Q: What chemical problem does this site pose for a binder?

A: The target is an aspartate/homoserine dehydrogenase NAD-binding domain-containing protein from Flavobacterium. The site mixes aromatic and aliphatic side chains with charged groups and exposed backbone, so a binder has to cover greasy surface without stranding polar atoms. All structures and outcomes here are computed, and none has been confirmed by experiment.

Q: The target sequence is: MNNRINIVLFGIGNVGSALINKVLKERKGLALDNKIDLRFPVITNSSVAFFEKEGVNFSWEANFIQFGIPFKMEDVVQYLHANNISNLIAVDASGDDSLPLDYTKLLKSGFNVVSVNKNATGLPASFKDEVKLAASVHGLEALFLGAPKDSRGEIVQKLFEALVEIAEKQKKIAA

The starting minibinder is: MSRRERRRREARRRVRRLLRRLRRLLGGEVDSYEFFILRFIERHLDEPGIATAEELDRIFRVIDRIEAELDALERARR

A model of the two together, with the target as the first chain:
Amino acid sequence: MNNRINIVLFGIGNVGSALINKVLKERKGLALDNKIDLRFPVITNSSVAFFEKEGVNFSWEANFIQFGIPFKMEDVVQYLHANNISNLIAVDASGDDSLPLDYTKLLKSGFNVVSVNKNATGLPASFKDEVKLAASVHGLEALFLGAPKDSRGEIVQKLFEALVEIAEKQKKIAA
Amino acid sequence: MSRRERRRREARRRVRRLLRRLRRLLGGEVDSYEFFILRFIERHLDEPGIATAEELDRIFRVIDRIEAELDALERARR
């Protein structure tokens, strides 16, 4: 049985869209080689979310445009918890300047956090320390990825590898 | 009353009807994808201001999709 990891993706710009497409492309290989199943039950931009209970497919861009609805962060959390969707990762691939301030709340709600949001680097150094401490207290991961000179492809590869690493850790714990 | 306001009221009526239908099909208030999506839409439609034409188009598409899913579920469970 594959270990399902459920990703909430904040931001479907160049990085976020490439991540979705990479995960979809690699799905069969991850299942065969790693027994891992990465899914995106929620993808968002700044104002609209697309919810798909079995995770997005290769038609995700058209579906987002057609079926995305206004949302609040609390809606995403309530929806996932109430539907018993577990093994949660919040990926921040947005440029939102306020979303980093919610990372501690996401961790307290049971989400691992993986961020490539450049606005997080503009916050005090103690901010990252507080987020990582909160992650440690809850037995979760909080990762800040990307360097200023990284290409989009390098950032996407780092994100993908981080997701697989979290999934492998979760698989070992669940065993 | 504007065309947009008529569409907003229609969307709200359909959402409330689908929520009642969903409760009947699932034996009361249940935590499901369709239930939460319909409630998020209802809250948005009740907020101050008038949803844009583009938002209403998406809302109706989501309503149609959920209605089709419920129709299929009812046929399967007869």
């Amino acid at each position: 049985m594959n270990n399902r990891i459920n990703i909430v993706l904040f931001g479907i710009g160049n990085v976020g869209s490439a991540l979705i497409n990479k995960v979809l492309k690699e799905r069969k290989g991850l299942a065969l080689d790693n027994k891992i199943d990465l899914r995106f039950p929620v993808i968002t931009n700044s104002s609209v979310a697309f919810f798909e209970k079995e995770g997005v497919n290769f038609s995700w861009e058209a579906n987002f445009i057609q079926f995305g609805i206004p949302f609040k962060m609390e809606d995403v959390v309530q929806y996932l918890h109430a539907n018993n969707i577990s093994n949660l990762i919040a990926v921040d691939a947005s440029g939102d300047d306020s979303l980093p301030l919610d990372y501690t709340k996401l961790l307290k709600s049971g989400f691992n956090v993986v961020s490539v949001n450049k606005n997080a680097t503009g916050l005090p150094a103690s901010f990252k320390d507080e987020v990582k401490l909160a992650a440690s207290v809850h037995g979760l991961e909080a990762l800040f990825l990307g360097a200023p000179k990284d290409s989009r492809g390098e950032i996407v590869q780092k994100l993908f590898e981080a997701l697989v690493e979290i999934a492998e850790k979760q698989k070992k714990i669940a065993a | 009353m504007s065309r947009r306001e008529r569409r907003r009221r229609e969307a709200r009526r359909r959402v409330r009807r689908l929520l009642r239908r969903l409760r009947r099909l699932l034996g009361g208030e249940v935590d499901s994808y369709e239930f939460f999506i319909l409630r998020f839409i209802e809250r948005h439609l009740d907020e101050p201001g008038i949803a844009t034409a583009e938002e209403l188009d998406r809302i109706f598409r989501v309503i149609d999709r959920i209605e089709a899913e419920l129709d299929a579920l009812e046929r399967a469970r007869r």

How do they meet?

A: The binder's second helix lays Y33, F36, I37, F40 and I41 across a surface formed by target F51, I69, Y79 and A82. Its third helix brings R58, R61, V62 and R65 to the target stretch from Q66 to I69. This design is the first reference, and a mutant takes over that role only by improving on it.

Q: What happens with D31N and F36K together?

A: This mutant is far less likely to bind, by the model. In the reference, binder loop residue D31 touches target A82, and F36 rests against Q78, Y79 and A82. The mutant cannot be placed reliably. Swapping an interface ring for a charge is a plausible cause, but the replacements are not separated.

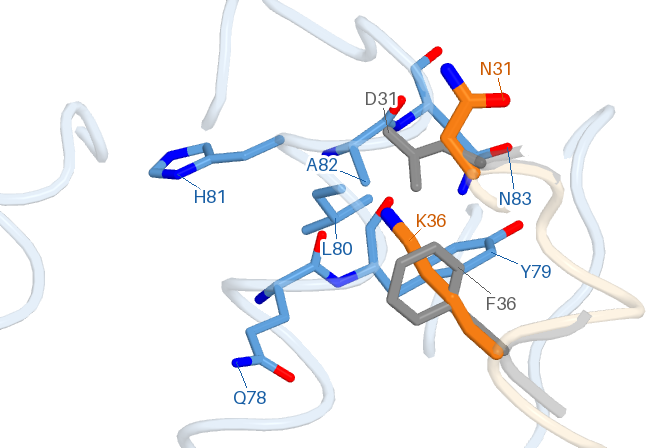
F36K and D31N, laid onto the earlier design's pose near target Q78, Y79, A82 and N83, with old side chains gray, new ones orange and target residues blue. Here and below, any dashes link polar atoms that lie close in one sampled model; the text goes by what most predictions agree on, which may be fewer bonds.

Q: And Y33L, in the second helix?

A: Predicted affinity is about the same, so the reference stays. Tyrosine touches target F51, K53 and Y79 and makes hydrogen bonds to the F51 backbone and, through its own backbone, to N83. Leucine keeps only the Y79 contact, which suggests the ring contributes less than its reach implies.

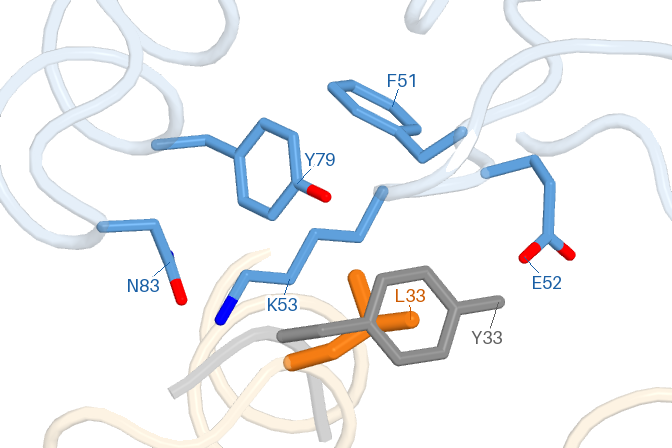
Y33L beside target F51, K53, Y79 and N83.

Q: What about I37F, a turn further along?

A: Binding becomes much less likely, by the model. Isoleucine sits against target F51 and I69, whereas the mutant has no dependable placement. Both side chains are hydrophobic, so the ring is probably too large or the wrong shape for this space.

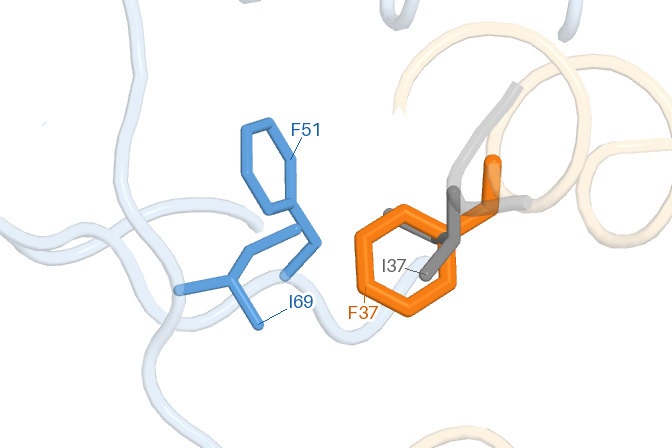
I37F with target F51 and I69.

Q: What does S32R do, at the start of that helix?

A: Predicted affinity rises sharply, and this mutant becomes the reference. Serine only grazes target N83, while arginine reaches far enough to hydrogen bond to the A82 backbone. Contacts shift elsewhere too: binder Y33 leaves F51 and leans on N83, I37 gains Y79 as F36 loses it, and E55 meets target P70. The benefit may come from both the new bond and this reseating.

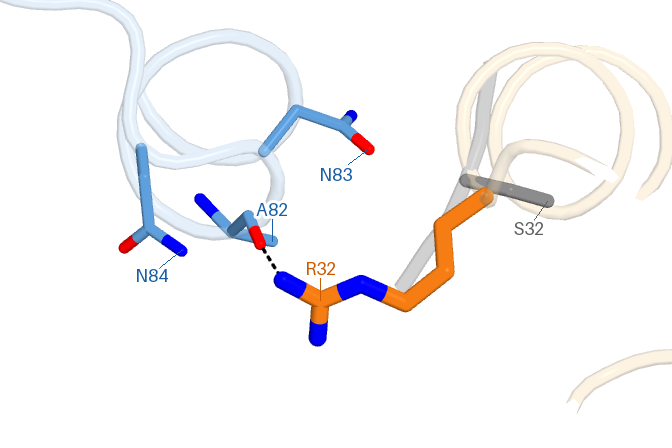
S32R near target A82, N83 and N84.

Q: How does R32S fare with R61S?

A: The pair is predicted to bind far more weakly. Serine 32 gives up the bond to target A82. In the third helix, serine 61 still touches F67 but loses arginine's contact with Q66 and its hydrogen bond to that backbone. Undoing S32R could explain much of the fall, so the cost of R61S is unknown.

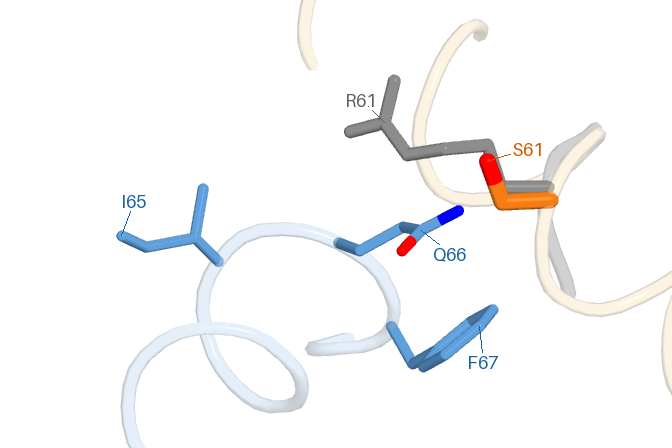
R61S beside target I65, Q66 and F67.

Q: And R32S with I41L?

A: Predicted affinity falls steeply. Leucine 41, in the second helix, touches target I69 just as isoleucine does. The A82 bond disappears, and binder Y33 and F36 return to F51 and Y79 respectively, as in the starting design. That points toward the missing arginine without clearing the leucine.

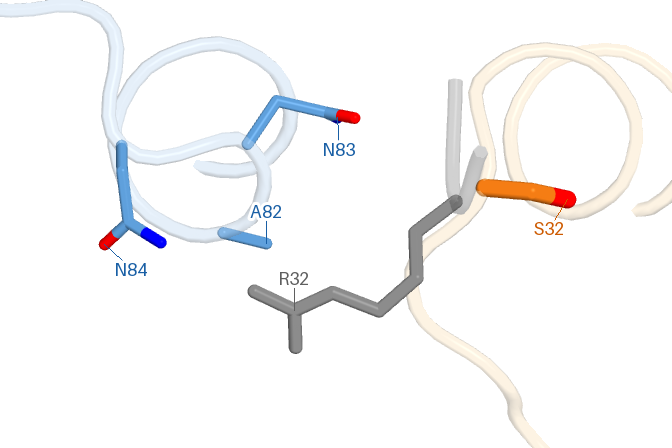
R32S near target A82, N83 and N84.

Q: What comes of R32F with R43Q?

A: This mutant is predicted to bind much more weakly. Phenylalanine lies against target A82 and N83, but its side chain cannot donate a hydrogen bond. Late in the second helix, glutamine 43 escapes arginine's like-charge approach to target K72, yet trades a salt bridge with D75 for a faint touch. Binder R58 also loses backbone bonds to F64 and I65. Any of these losses could contribute.

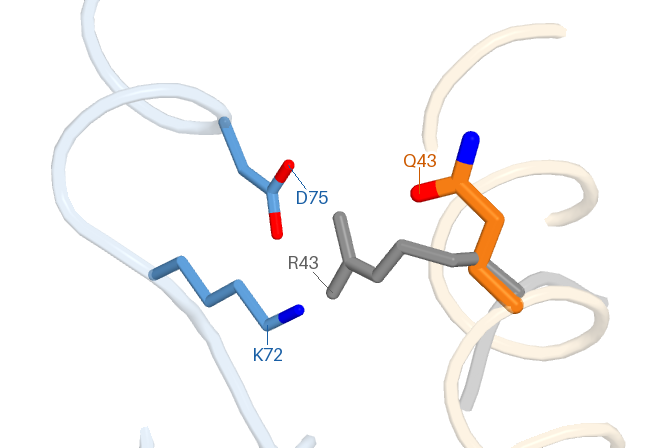
R43Q with target K72 and D75.

Q: What about E47R, in the loop after that helix?

A: By the model, the mutant is far less likely to bind. Glutamate forms a salt bridge with target K72, and with arginine no trustworthy complex emerges. The reversal presumably turns attraction into repulsion, beside a lysine that already has binder R43 close by.

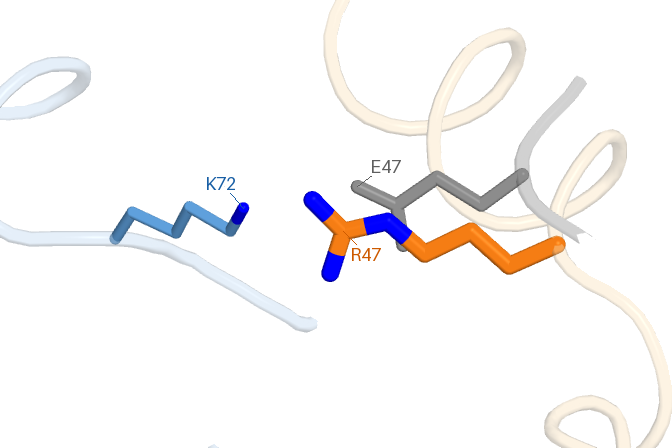
E47R and target K72.

Q: What follows from E29D and Y33A?

A: Predicted affinity rises, and both replacements enter the reference. Binder loop position 29 has no lasting target contact with either acid. Alanine 33 sheds tyrosine's packing against K53, N83 and I85 but keeps Y79 and the backbone hydrogen bond to N83. Elsewhere, R58 gains target G68 and loses its F64 bond, and E55 leaves P70. A small side chain may let the helix settle more easily, though neither replacement can be credited alone.

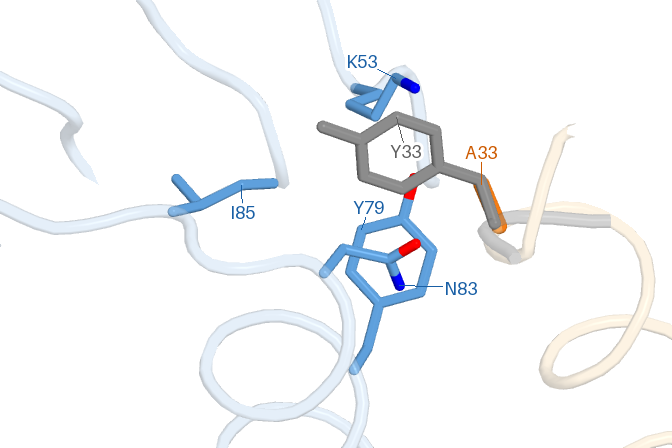
Y33A among target K53, Y79, N83 and I85.

Q: How about D29E with I41L?

A: The mutant is predicted to bind more weakly. Position 29 stays clear of the target and position 41 still touches I69, but the salt bridge from binder E47 to K72 is lost. Leucine's different branching might shift the helix, or aspartate might suit the loop better. The contacts do not settle it.

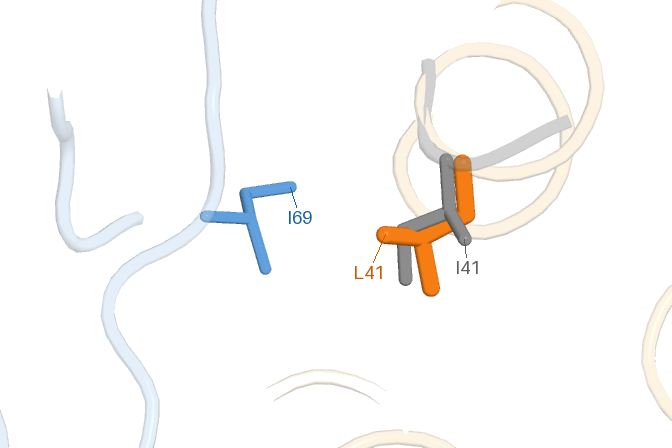
I41L next to target I69.

Q: And D31L with L70V?

A: This pair is predicted to bind more tightly and is carried into the reference. Binder D31, by now in a salt bridge with target K53, becomes a leucine with no persistent contact. Binder position 70, in the third helix, stays off the target before and after. E55 regains target P70, but the contacts do not really explain the gain.

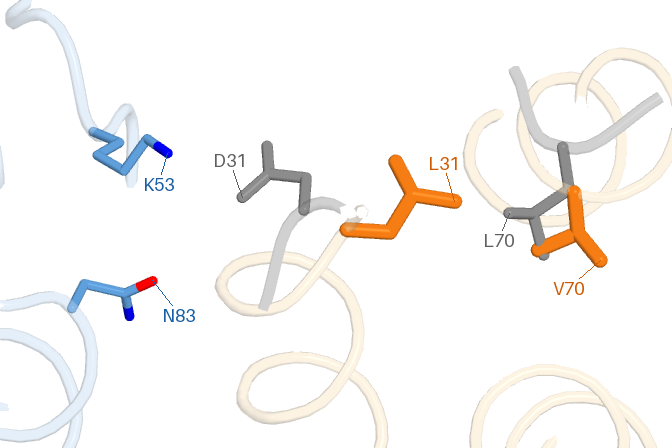
D31L and L70V, with target K53 and N83.

Q: What does R65K do, in the third helix?

A: Predicted affinity holds roughly steady, and arginine is kept. Both side chains lie against target F67, so a long, positively charged chain of either kind seems to serve.

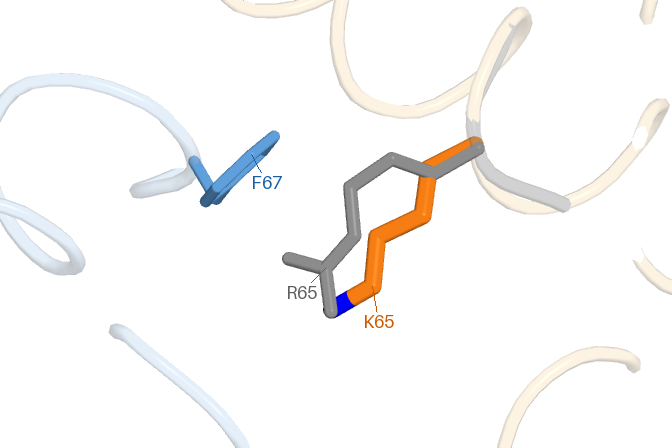
R65K against target F67.

Q: What is the result of R32E?

A: Predicted affinity falls. In this reference, arginine only brushes target A82 and N83, and glutamate brushes N83 alone, so the contacts say little. A82 lies near the end of a target helix, where exposed carbonyls would plausibly prefer a positive hydrogen bond donor to an acid.

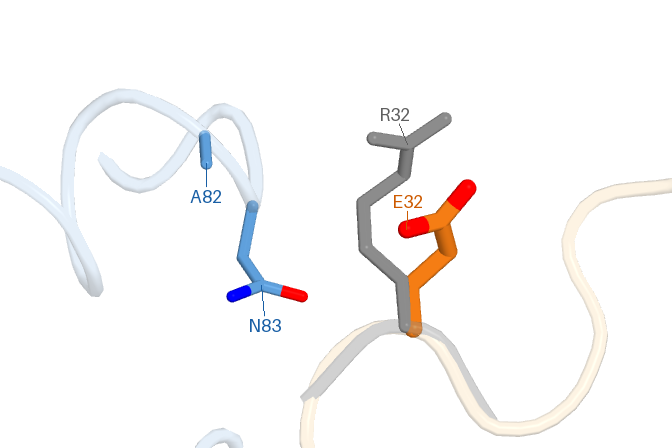
R32E near target A82 and N83.

Q: What about E55R and R61M, both in the third helix?

A: Together they make binding far less likely, by the model. In the reference, E55 touches target P70, and R61 lies along Q66 and F67 while bonding to the Q66 backbone. The mutant's position is too uncertain to read. Methionine cannot supply that bond and E55R reverses a charge, so either could be responsible.

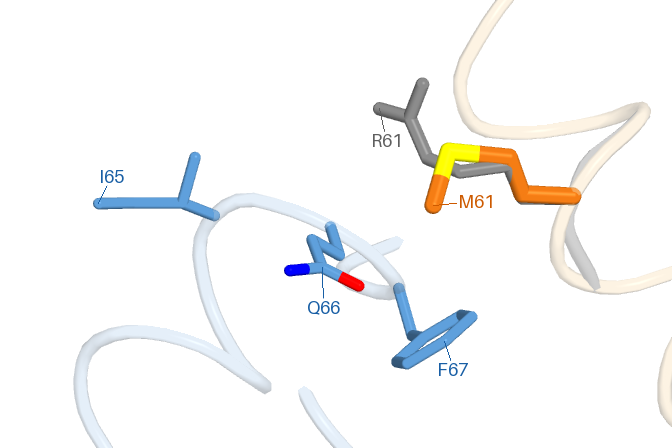
R61M, laid onto the earlier design's pose beside target I65, Q66 and F67.

Q: And A33K?

A: Predicted affinity drops. Lysine keeps alanine's Y79 contact and backbone bond to N83 and adds a salt bridge with target E52, but binder I37 loses Y79. An exposed ion pair may be worth less than the hydrophobic packing it disturbs.

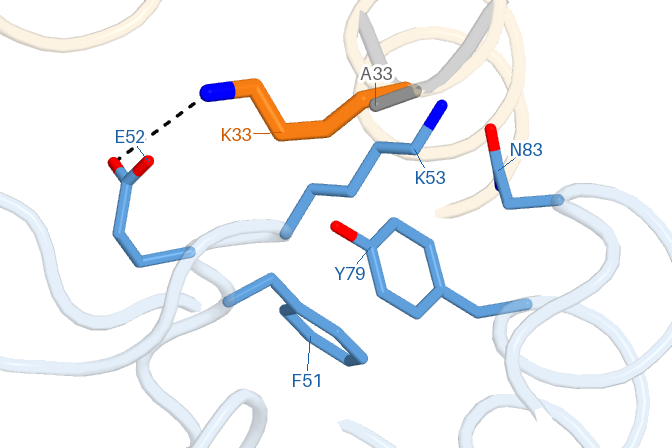
A33K among target F51, E52, K53, Y79 and N83.

Q: Which design comes out best overall?

A: The one carrying E29D, D31L, S32R, Y33A and L70V, which has a confidently modelled interface and is predicted to bind far more tightly than the start.

Its sequence is: MSRRERRRREARRRVRRLLRRLRRLLGGDVLRAEFFILRFIERHLDEPGIATAEELDRIFRVIDRIEAEVDALERARR

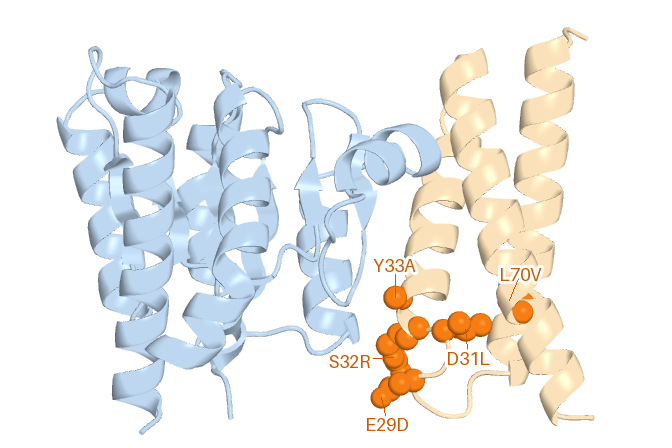
The whole final complex, with the target pale blue, the binder pale orange and side chains that differ from the start as orange spheres.

Q: What does this target want from a binder?

A: The predictions favor a hydrophobic helix face, with binder F36 against target Q78 and A82, I37 and F40 over F51 and Y79, and I41 on I69. Position 37 prefers isoleucine to phenylalanine, while the evidence for F36 and I41 comes only from paired replacements, and F40 is untested. Arginine is favored at binder 32, near target A82, although its hydrogen bond does not persist. At 33, alanine suffices, and the main chain supplies the bond to N83.

Around that face, the predictions favor an acid at binder 47 for target K72, and the best design keeps R43 opposite D75. Its R58 and R61 bond to the target backbone at G68 and Q66, V62 covers F67 and I69, and either arginine or lysine works at 65. The things to avoid are a ring at 37, a positive charge at 47, an acid at 32 and lysine at 33, even though that lysine adds a salt bridge.